# Fitting a minibinder to a UBA domain

The target, from a UBA domain-containing protein of Pentapetalae: MSRQTSPGSSGDPIADKYITSGLNRDAVPLAVANFGDNPTKVREFADHYTRLRDMGFSSNAVGEALLMFDNDTEKALAYLLNNSS

The starting binder, 94 residues long: SDEDDEDSAGDRRELRELKEELRRMKRFLREVKRNPDDAELRREFFRGLKELMKKVIKLQDRVRNRRIRRELARIKDEIIELAIELLEIEKKVQ

The predicted pose of the binder on its target:
């Protein structure tokens, strides 16, 4: 059951660039909205996002926590564990 | 002492069990550190941490005794520290 998702079809050319390069499609729009077209910050955010998602936290919770704590993964993780239900 | 007039005996027993689980998780982390490339071991460890945190939060929500609540807060901090150590391990494996 592969889900067909077309890279580079978000409607935002900046976000499409990062998604096409392989970064997480749920993370990139959030990163671009908050950091702009900054490759270092967008990639760092997407990496942190993917790590926390792999730990089992929901997409919305991870995005919110990372933005709440300015991409500080440790503070975001602490928040997610403390508010996990 | 007014805060201690609740039925604390059962709560203290649960607190003791949570402390024992925390000690087991600390030992488990040493095994994860010996086998950092074992993804199933890392997932099992983190699953255990999440379950322990849920138990701590559940007890904290029911307990009125301030001393027990402070000890639960310390356990939460230690769980967070262990999770951060796992995050560092995963950074190295990636």
């Amino acid at each position: 059951m592969s889900r067909q998702t077309s890279p580079g079809s978000s409607g935002d050319p900046i976000a499409d660039k990062y998604i096409t390069s392989g970064l997480n499609r749920d993370a990139v729009p959030l990163a671009v909205a908050n950091f702009g077209d900054n490759p270092t910050k967008v990639r760092e955010f997407a990496d942190h996002y993917t790590r926390l998602r792999d730990m089992g936290f929901s997409s919305n919770a991870v995005g919110e926590a990372l933005l709440m704590f300015d991409n500080d993964t440790e503070k975001a993780l602490a928040y997610l564990l403390n508010n996990s239900s | 002492s007014d805060e201690d007039d609740e039925d604390s005996a059962g709560d203290r027993r649960e607190l003791r069990e949570l402390k024992e689980e925390l000690r087991r998780m600390k030992r488990f982390l040493r095994e994860v550190k010996r086998n950092p490339d074992d993804a199933e071991l890392r997932r099992e460890f983190f699953r255990g941490l999440k379950e322990l945190m849920k138990k701590v939060i559940k007890l904290q929500d029911r307990v009125r005794n301030r001393r027990i609540r402070r000890e639960l807060a310390r356990i939460k901090d230690e769980i967070i520290e262990l999770a951060i150590e796992l995050l560092e391990i995963e950074k190295k494996v990636q």

The site combines nonpolar target residues (Met55, Phe57, Leu77, Ala78, Leu81) with charged and polar ones (Arg51, Asp54, Glu74, Asn82, Ser85). The binder meets it with helices 2 and 3. All structures here are models, and effects on binding are predicted by scoring them, not measured.

Each trial is compared with the parent sequence, the best design so far. Residues belong to the binder unless identified as the target's.

## Around target Met55

Trial 1. What happens with Phe46→Ala in helix 2, plus Glu90→Met and Lys91→Ala in helix 3?

Result: Predicted binding is far stronger, and this becomes the parent sequence. Met90 trades glutamate's backbone hydrogen bond with target Arg51 for packing against target Arg51, Asp54 and Met55, plausibly a better place for an uncharged chain. Ala46 keeps target Met55 but gives up target Phe57, Leu77 and Leu81, while Lys50 gains a hydrogen bond to the backbone of target Gly56. Ala91 still meets target Arg51. No substitution can be credited alone.

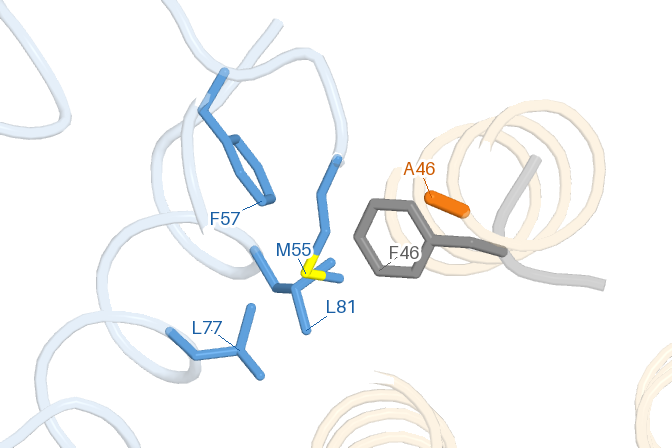
Phe46→Ala near target Met55, Phe57, Leu77 and Leu81, with the old side chain gray, the new orange and target residues blue. Dashes in these pictures mark polar contacts in a single prediction; the text follows the consensus of the predictions, so the two can differ.

Trial 2. How do Ile80→Leu, Ile84→Phe and Met90→Glu, all in helix 3, fare?

Result: The variant underperforms in silico. Leu80 additionally reaches target Leu81, and Phe84 target Leu77, but Glu90 puts a negative charge beside target Asp54. Repulsion may outweigh the extra packing.

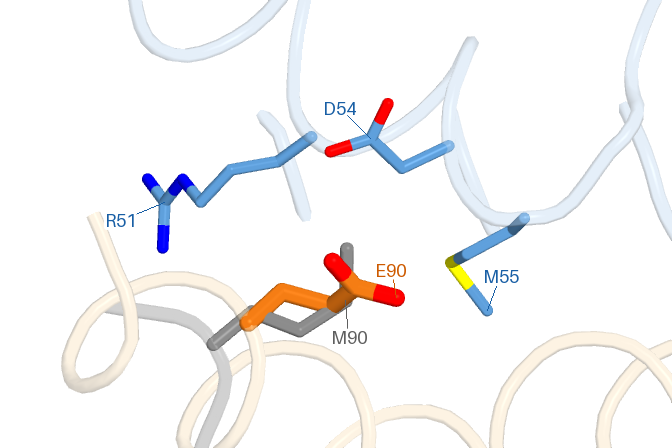
Met90→Glu beside target Arg51, Asp54 and Met55.

Trial 3. What about Arg43→Ser and Lys54→His in helix 2, with Leu86→Tyr in helix 3?

Result: Predicted binding is weaker. Ser43 loses arginine's faint contacts, while His54 and Tyr86 retain target Ser85 and Met55, respectively. Met90 leaves target Met55, perhaps crowded out by the tyrosine ring.

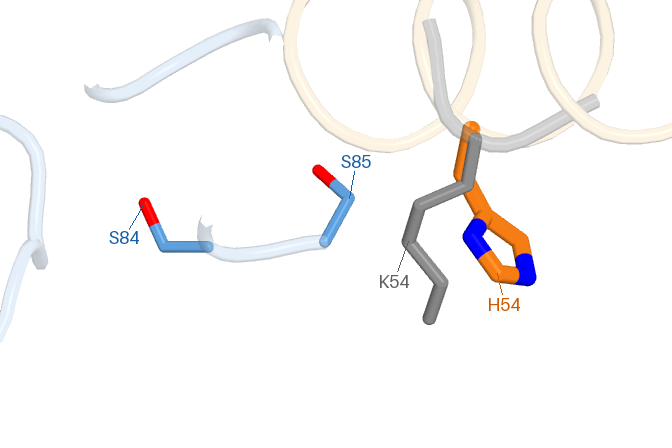
Lys54→His near target Ser84 and Ser85.

## The nonpolar patch and its adjoining loop

Trial 4. What follows from Ala83→Ile, Leu87→Ser and Ala91→Glu?

Result: The set is predicted to be strongly deleterious, and no reliable bound arrangement emerges. In the parent sequence, Leu87 covers target Met55, Thr73 and Leu77, and Ala83 rests against that same leucine. Serine probably covers too little, and isoleucine may not fit.

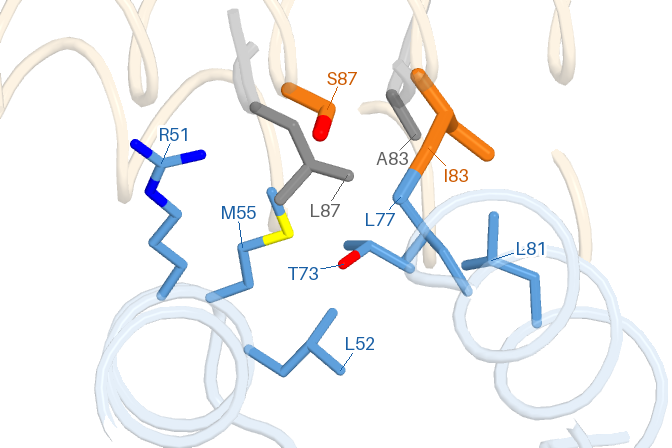
Leu87→Ser and Ala83→Ile with target Met55, Thr73 and Leu77.

Trial 5. How does the binder respond to Lys50→Leu, Lys76→Phe and Met90→Gln?

Result: It is far inferior by the score, and its placement is uncertain. The parent's Lys50 donates hydrogen bonds to the backbone of target Met55 and Gly56, where a helix turns into a loop, and Lys76 bonds to target Asn82. Neither nonpolar replacement can do this, which may explain the drop.

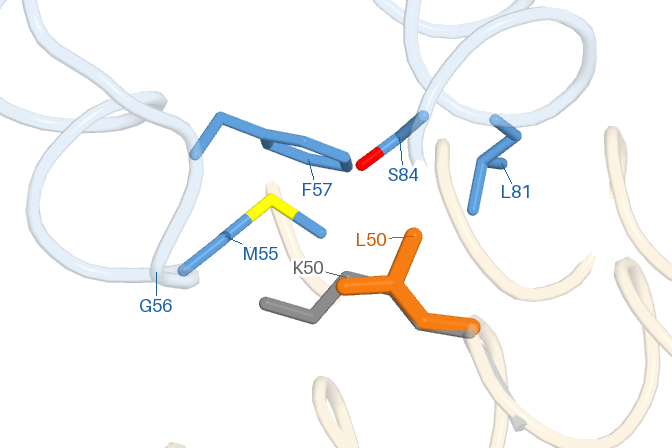
Lys50→Leu, laid onto the parent's pose, near target Met55, Gly56 and Phe57.

Trial 6. What do Lys76→Leu, Ala83→Met and Ile84→Leu bring?

Result: Predicted binding is much weaker, with no trustworthy model of the complex. Leucine cannot keep the hydrogen bond to target Asn82, and methionine may be too large beside target Leu77.

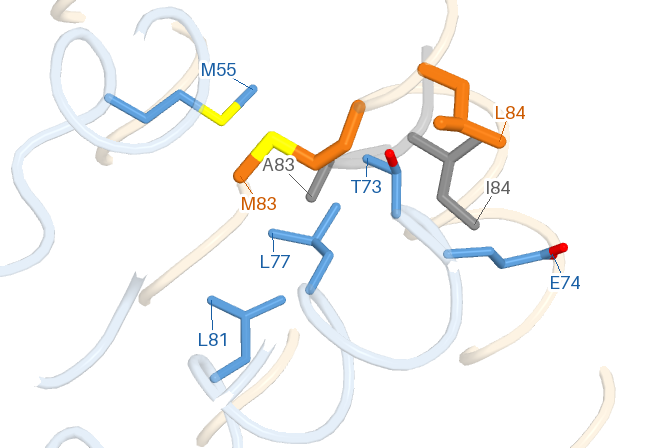
Ala83→Met and Ile84→Leu near target Glu74, Leu77 and Leu81.

Trial 7. Where do Met53→Phe, Lys76→Arg and Ile80→Val lead?

Result: The design underperforms badly in silico. Phe53 keeps target Leu81 and reaches target Asn82, while position 76 and Ile57 both lose that asparagine. The ring may disturb this edge of the site. Val80 still meets target Ala78.

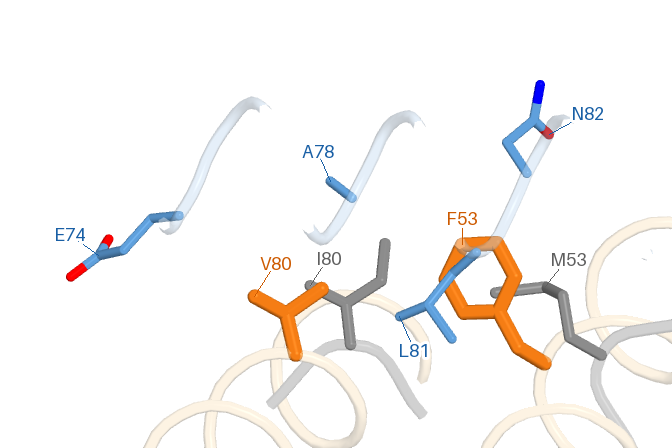
Ile80→Val and Met53→Phe with target Ala78, Leu81 and Asn82.

Trial 8. What is the effect of Lys50→Tyr, Ile57→Val and Ile80→Gln?

Result: It is predicted to be severely deleterious. The binder cannot be placed with confidence, so only the old contacts offer clues: tyrosine may miss lysine's backbone partners, and polar glutamine may suit target Ala78 poorly.

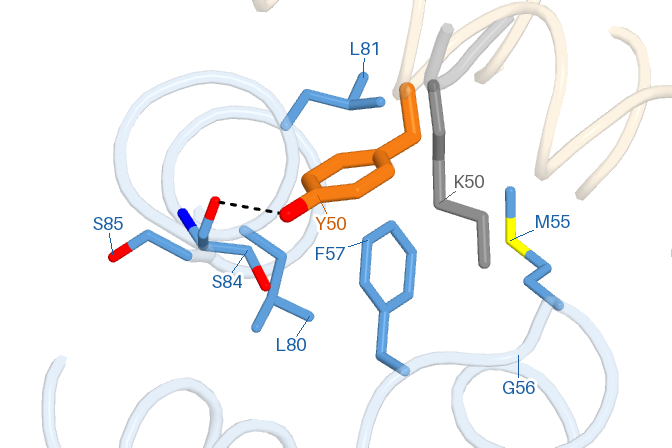
Lys50→Tyr near target Met55, Gly56, Phe57 and Leu81.

Trial 9. How do Arg43→Lys, Ile80→Val and Ala83→Gly compare?

Result: Together they are predicted to be neutral, and the parent sequence stays. Lys43 remains peripheral, Val80 keeps target Ala78, and Gly83 only grazes target Leu77. Slightly smaller residues seem tolerable at 80 and 83.

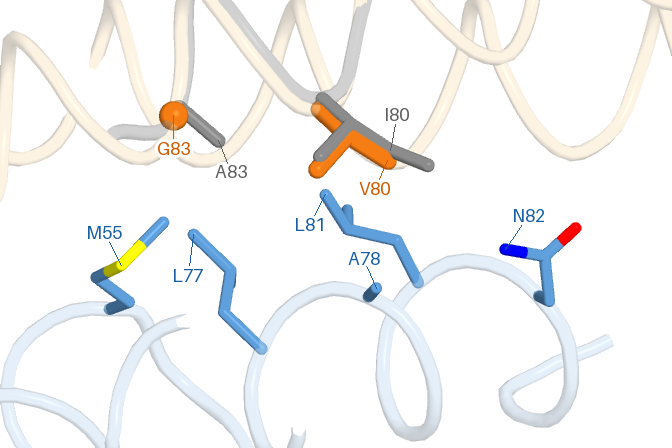
Ile80→Val and Ala83→Gly beside target Leu77 and Ala78.

## The polar edges and the packing between them

Trial 10. What comes of Lys54→Leu, Ile57→Gln and Met90→Arg?

Result: This variant is inferior by the score. Gln57 bonds to the backbone of target Asn82, but Lys76 loses its bond to that residue, and Leu54 only brushes target Ser84. Arg90 brings positive charge close to target Arg51. With trial 2, this suggests that either charge at 90 meets a repelling neighbor.

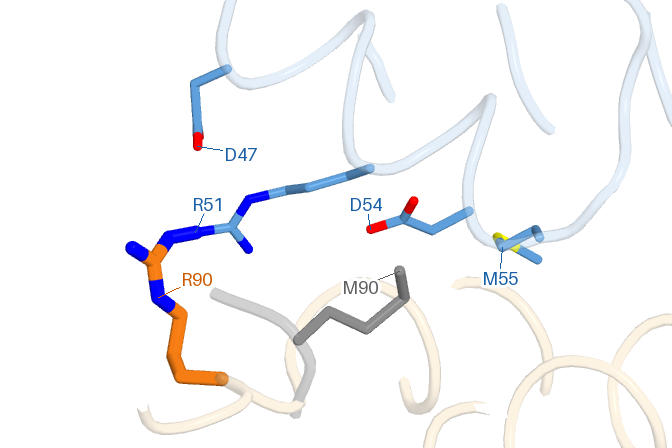
Met90→Arg near target Arg51, Asp54 and Met55.

Trial 11. What if the substitutions are Ala46→Leu, Lys54→Arg and Leu87→Ile?

Result: Predicted binding is weaker. Leu46 adds target Phe57, Arg54 bonds to the backbone of target Ser84, and Ile87 exchanges target Thr73 for target Arg51. Lys50 abandons target Met55 and Gly56 as hydrogen-bond partners for target Ser85, and Lys76 loses its bond. These losses may outweigh the gains.

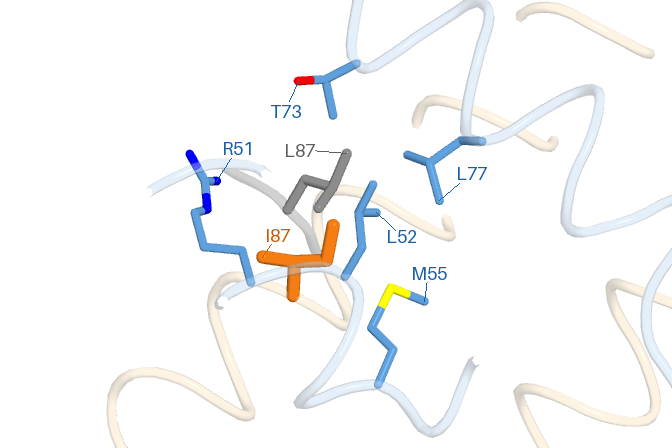
Leu87→Ile among target Arg51, Met55, Thr73 and Leu77.

Trial 12. And Ala46→Leu with Ile80→Val and Ala83→Val?

Result: The combination is far inferior by the score and yields no dependable pose. Since Val80 is tolerated in trial 9, suspicion falls on added bulk at 46 and 83, facing target Met55 and Leu77.

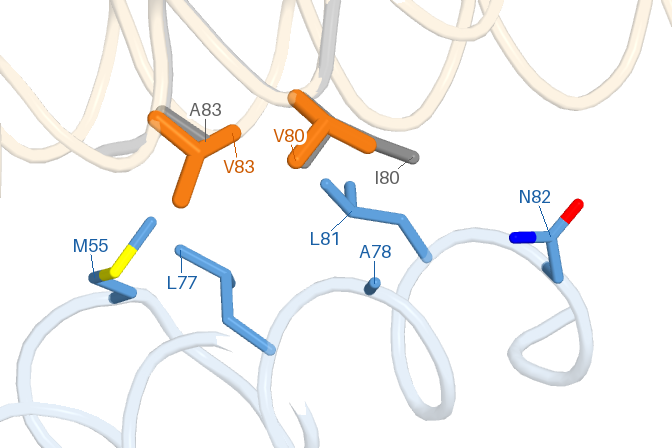
Ile80→Val and Ala83→Val, laid onto the parent's pose, near target Leu77 and Ala78.

Trial 13. What changes with Ile79→Met, Ile84→Val and, at the binder's tail, Gln94→Asn?

Result: The design underperforms in silico. Met79 now skims target Leu81, Val84 retains target Glu74, and Asn94 loses a marginal contact with target Arg51. These small differences do not explain the outcome.

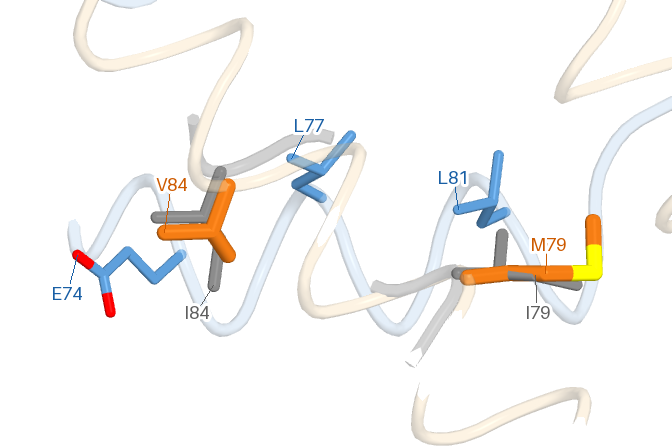
Ile84→Val and Ile79→Met with target Glu74, Leu77 and Leu81.

Trial 14. How do Ala46→Ser, Ala83→Leu and Ile84→Leu perform?

Result: Predicted binding is far weaker. Ser46 keeps target Met55, Leu83 spreads across target Met55, Leu77 and Leu81, and Leu84 adds target Leu77. However, Leu87 loses target Thr73 and Leu77. The new leucines may gain their contacts at a neighbor's expense.

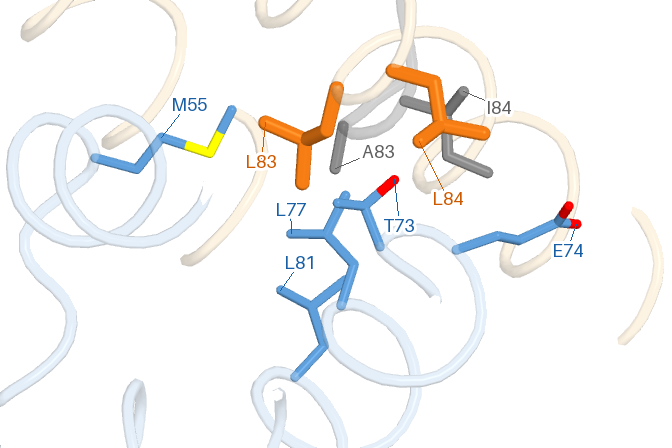
Ala83→Leu and Ile84→Leu near target Met55, Glu74, Leu77 and Leu81.

Trial 15. What do Lys50→Gln, Leu87→Arg and Gln94→Leu do?

Result: They are predicted to be highly deleterious, leaving the binding geometry unresolved. Arginine would put a charge where leucine covers target Met55 and Leu77, probably at a cost, and glutamine may not reproduce Lys50's hydrogen bonds.

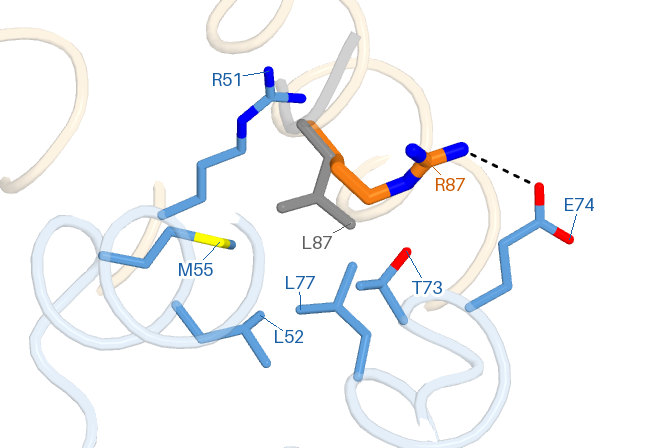
Leu87→Arg among target Arg51, Met55, Thr73 and Leu77.

## Along the target helix from Glu74 to Asn82

Trial 16. What happens with Ile80→Val, Lys92→Ala and Gln94→Ala?

Result: Predicted binding is essentially unchanged, and the parent sequence is retained. Val80 again preserves packing against target Ala78. Positions 92 and 94 make little or no contact before or after, so their longer side chains appear dispensable.

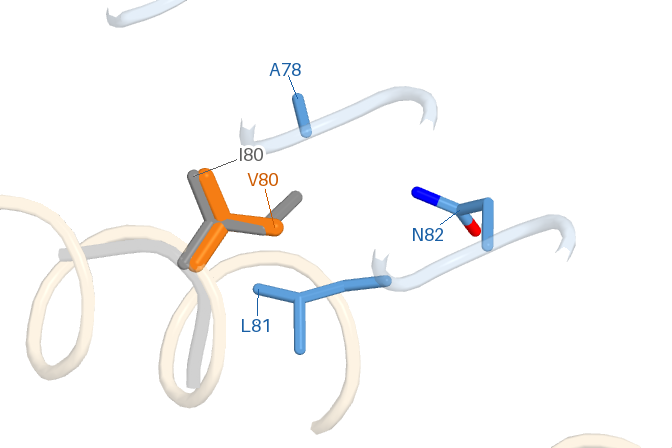
Ile80→Val beside target Ala78, Leu81 and Asn82.

Trial 17. How about Met53→Phe, Ile79→Asn and Ile84→Gln?

Result: The variant underperforms greatly in silico, with no convincing bound position. Phenylalanine may fit poorly where flexible methionine meets target Leu81, as suspected in trial 7. Making both isoleucines polar could also loosen the packing of helix 3.

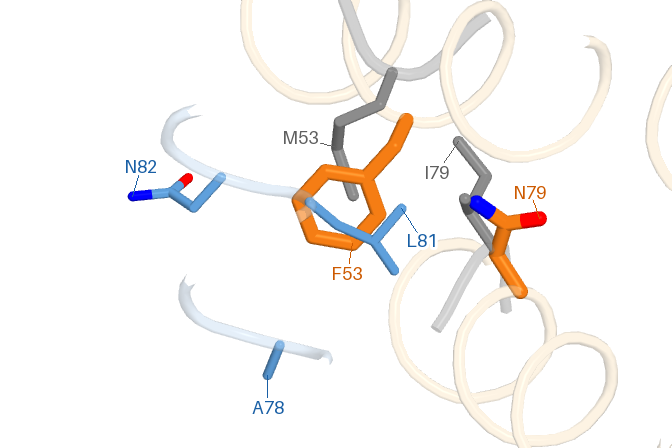
Met53→Phe and Ile79→Asn near target Ala78, Leu81 and Asn82.

Trial 18. What follows from Phe45→Thr, Lys50→Arg and Glu88→Arg?

Result: The design is superior by the score and becomes the parent sequence. Glu88 holds a like charge near target Glu74, whereas Arg88 forms a salt bridge with it. Arg50 keeps the backbone hydrogen bond to target Met55 and lies against target Gly56 and Phe57, while position 45 stays off the interface. Turning repulsion into attraction is a likely contributor, though it is not tested alone.

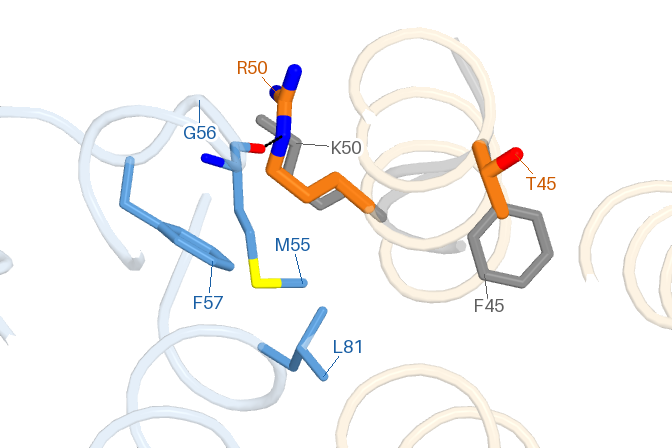
Lys50→Arg and Phe45→Thr with target Met55, Gly56 and Phe57.

Trial 19. Where do Ala46→Leu, Ile84→Val and Arg88→Lys take this parent sequence?

Result: Predicted binding is much weaker. Each replacement keeps its partner, including the salt bridge to target Glu74, so direct contacts offer little explanation. Arg50 shifts its hydrogen bond from target Met55 to target Gly56, possibly nudged by Leu46 one helical turn away.

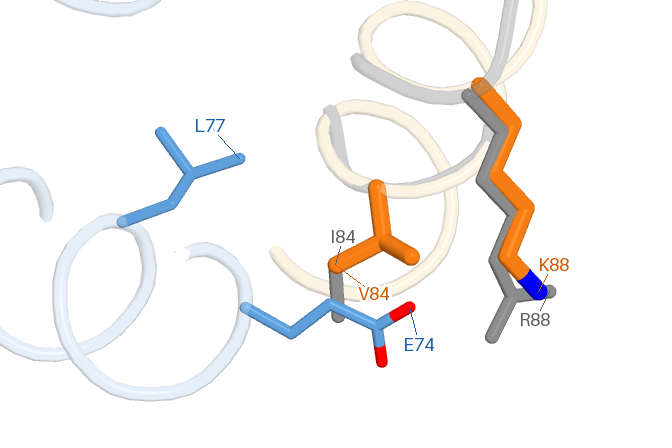
Ile84→Val and Arg88→Lys beside target Glu74 and Leu77.

## The whole interface

The best design comes from trial 18 and carries Phe45→Thr, Phe46→Ala, Lys50→Arg, Glu88→Arg, Glu90→Met and Lys91→Ala. It far outperforms the start in silico, with a confidently predicted interface.

Its sequence: SDEDDEDSAGDRRELRELKEELRRMKRFLREVKRNPDDAELRRETARGLRELMKKVIKLQDRVRNRRIRRELARIKDEIIELAIELLRIMAKVQ

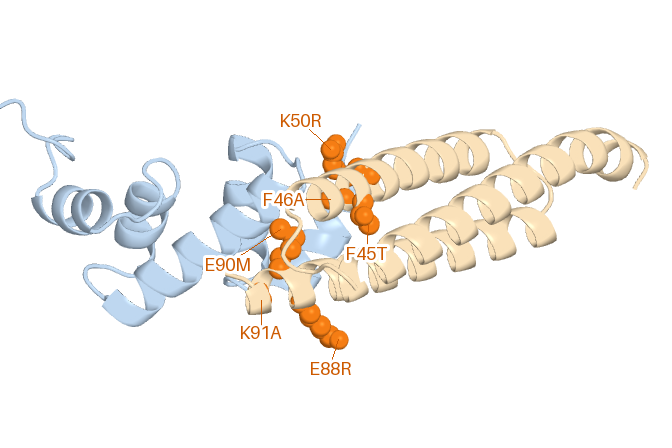
The final complex, target pale blue and binder pale orange, with side chains that differ from the start as orange spheres.

Because substitutions come in groups, preferences at single positions are inferences. The predictions favor a nonpolar center, with Leu87 over target Met55, Thr73 and Leu77, supported by Met53, Ile84, Leu86 and isoleucine or valine at 80. They favor alanine at 46 and a very small residue at 83.

Around that center, they favor lysine or arginine at 50 to bond with the backbone near target Gly56, Lys76 for target Asn82, Arg88 opposite target Glu74, and uncharged Met90 beside target Arg51 and Asp54. They disfavor bulk at 46 or 83, phenylalanine at 53, polar residues at 87 and either charge at 90. In these models, extra contacts are worth little when they displace a neighbor's packing or hydrogen bonds.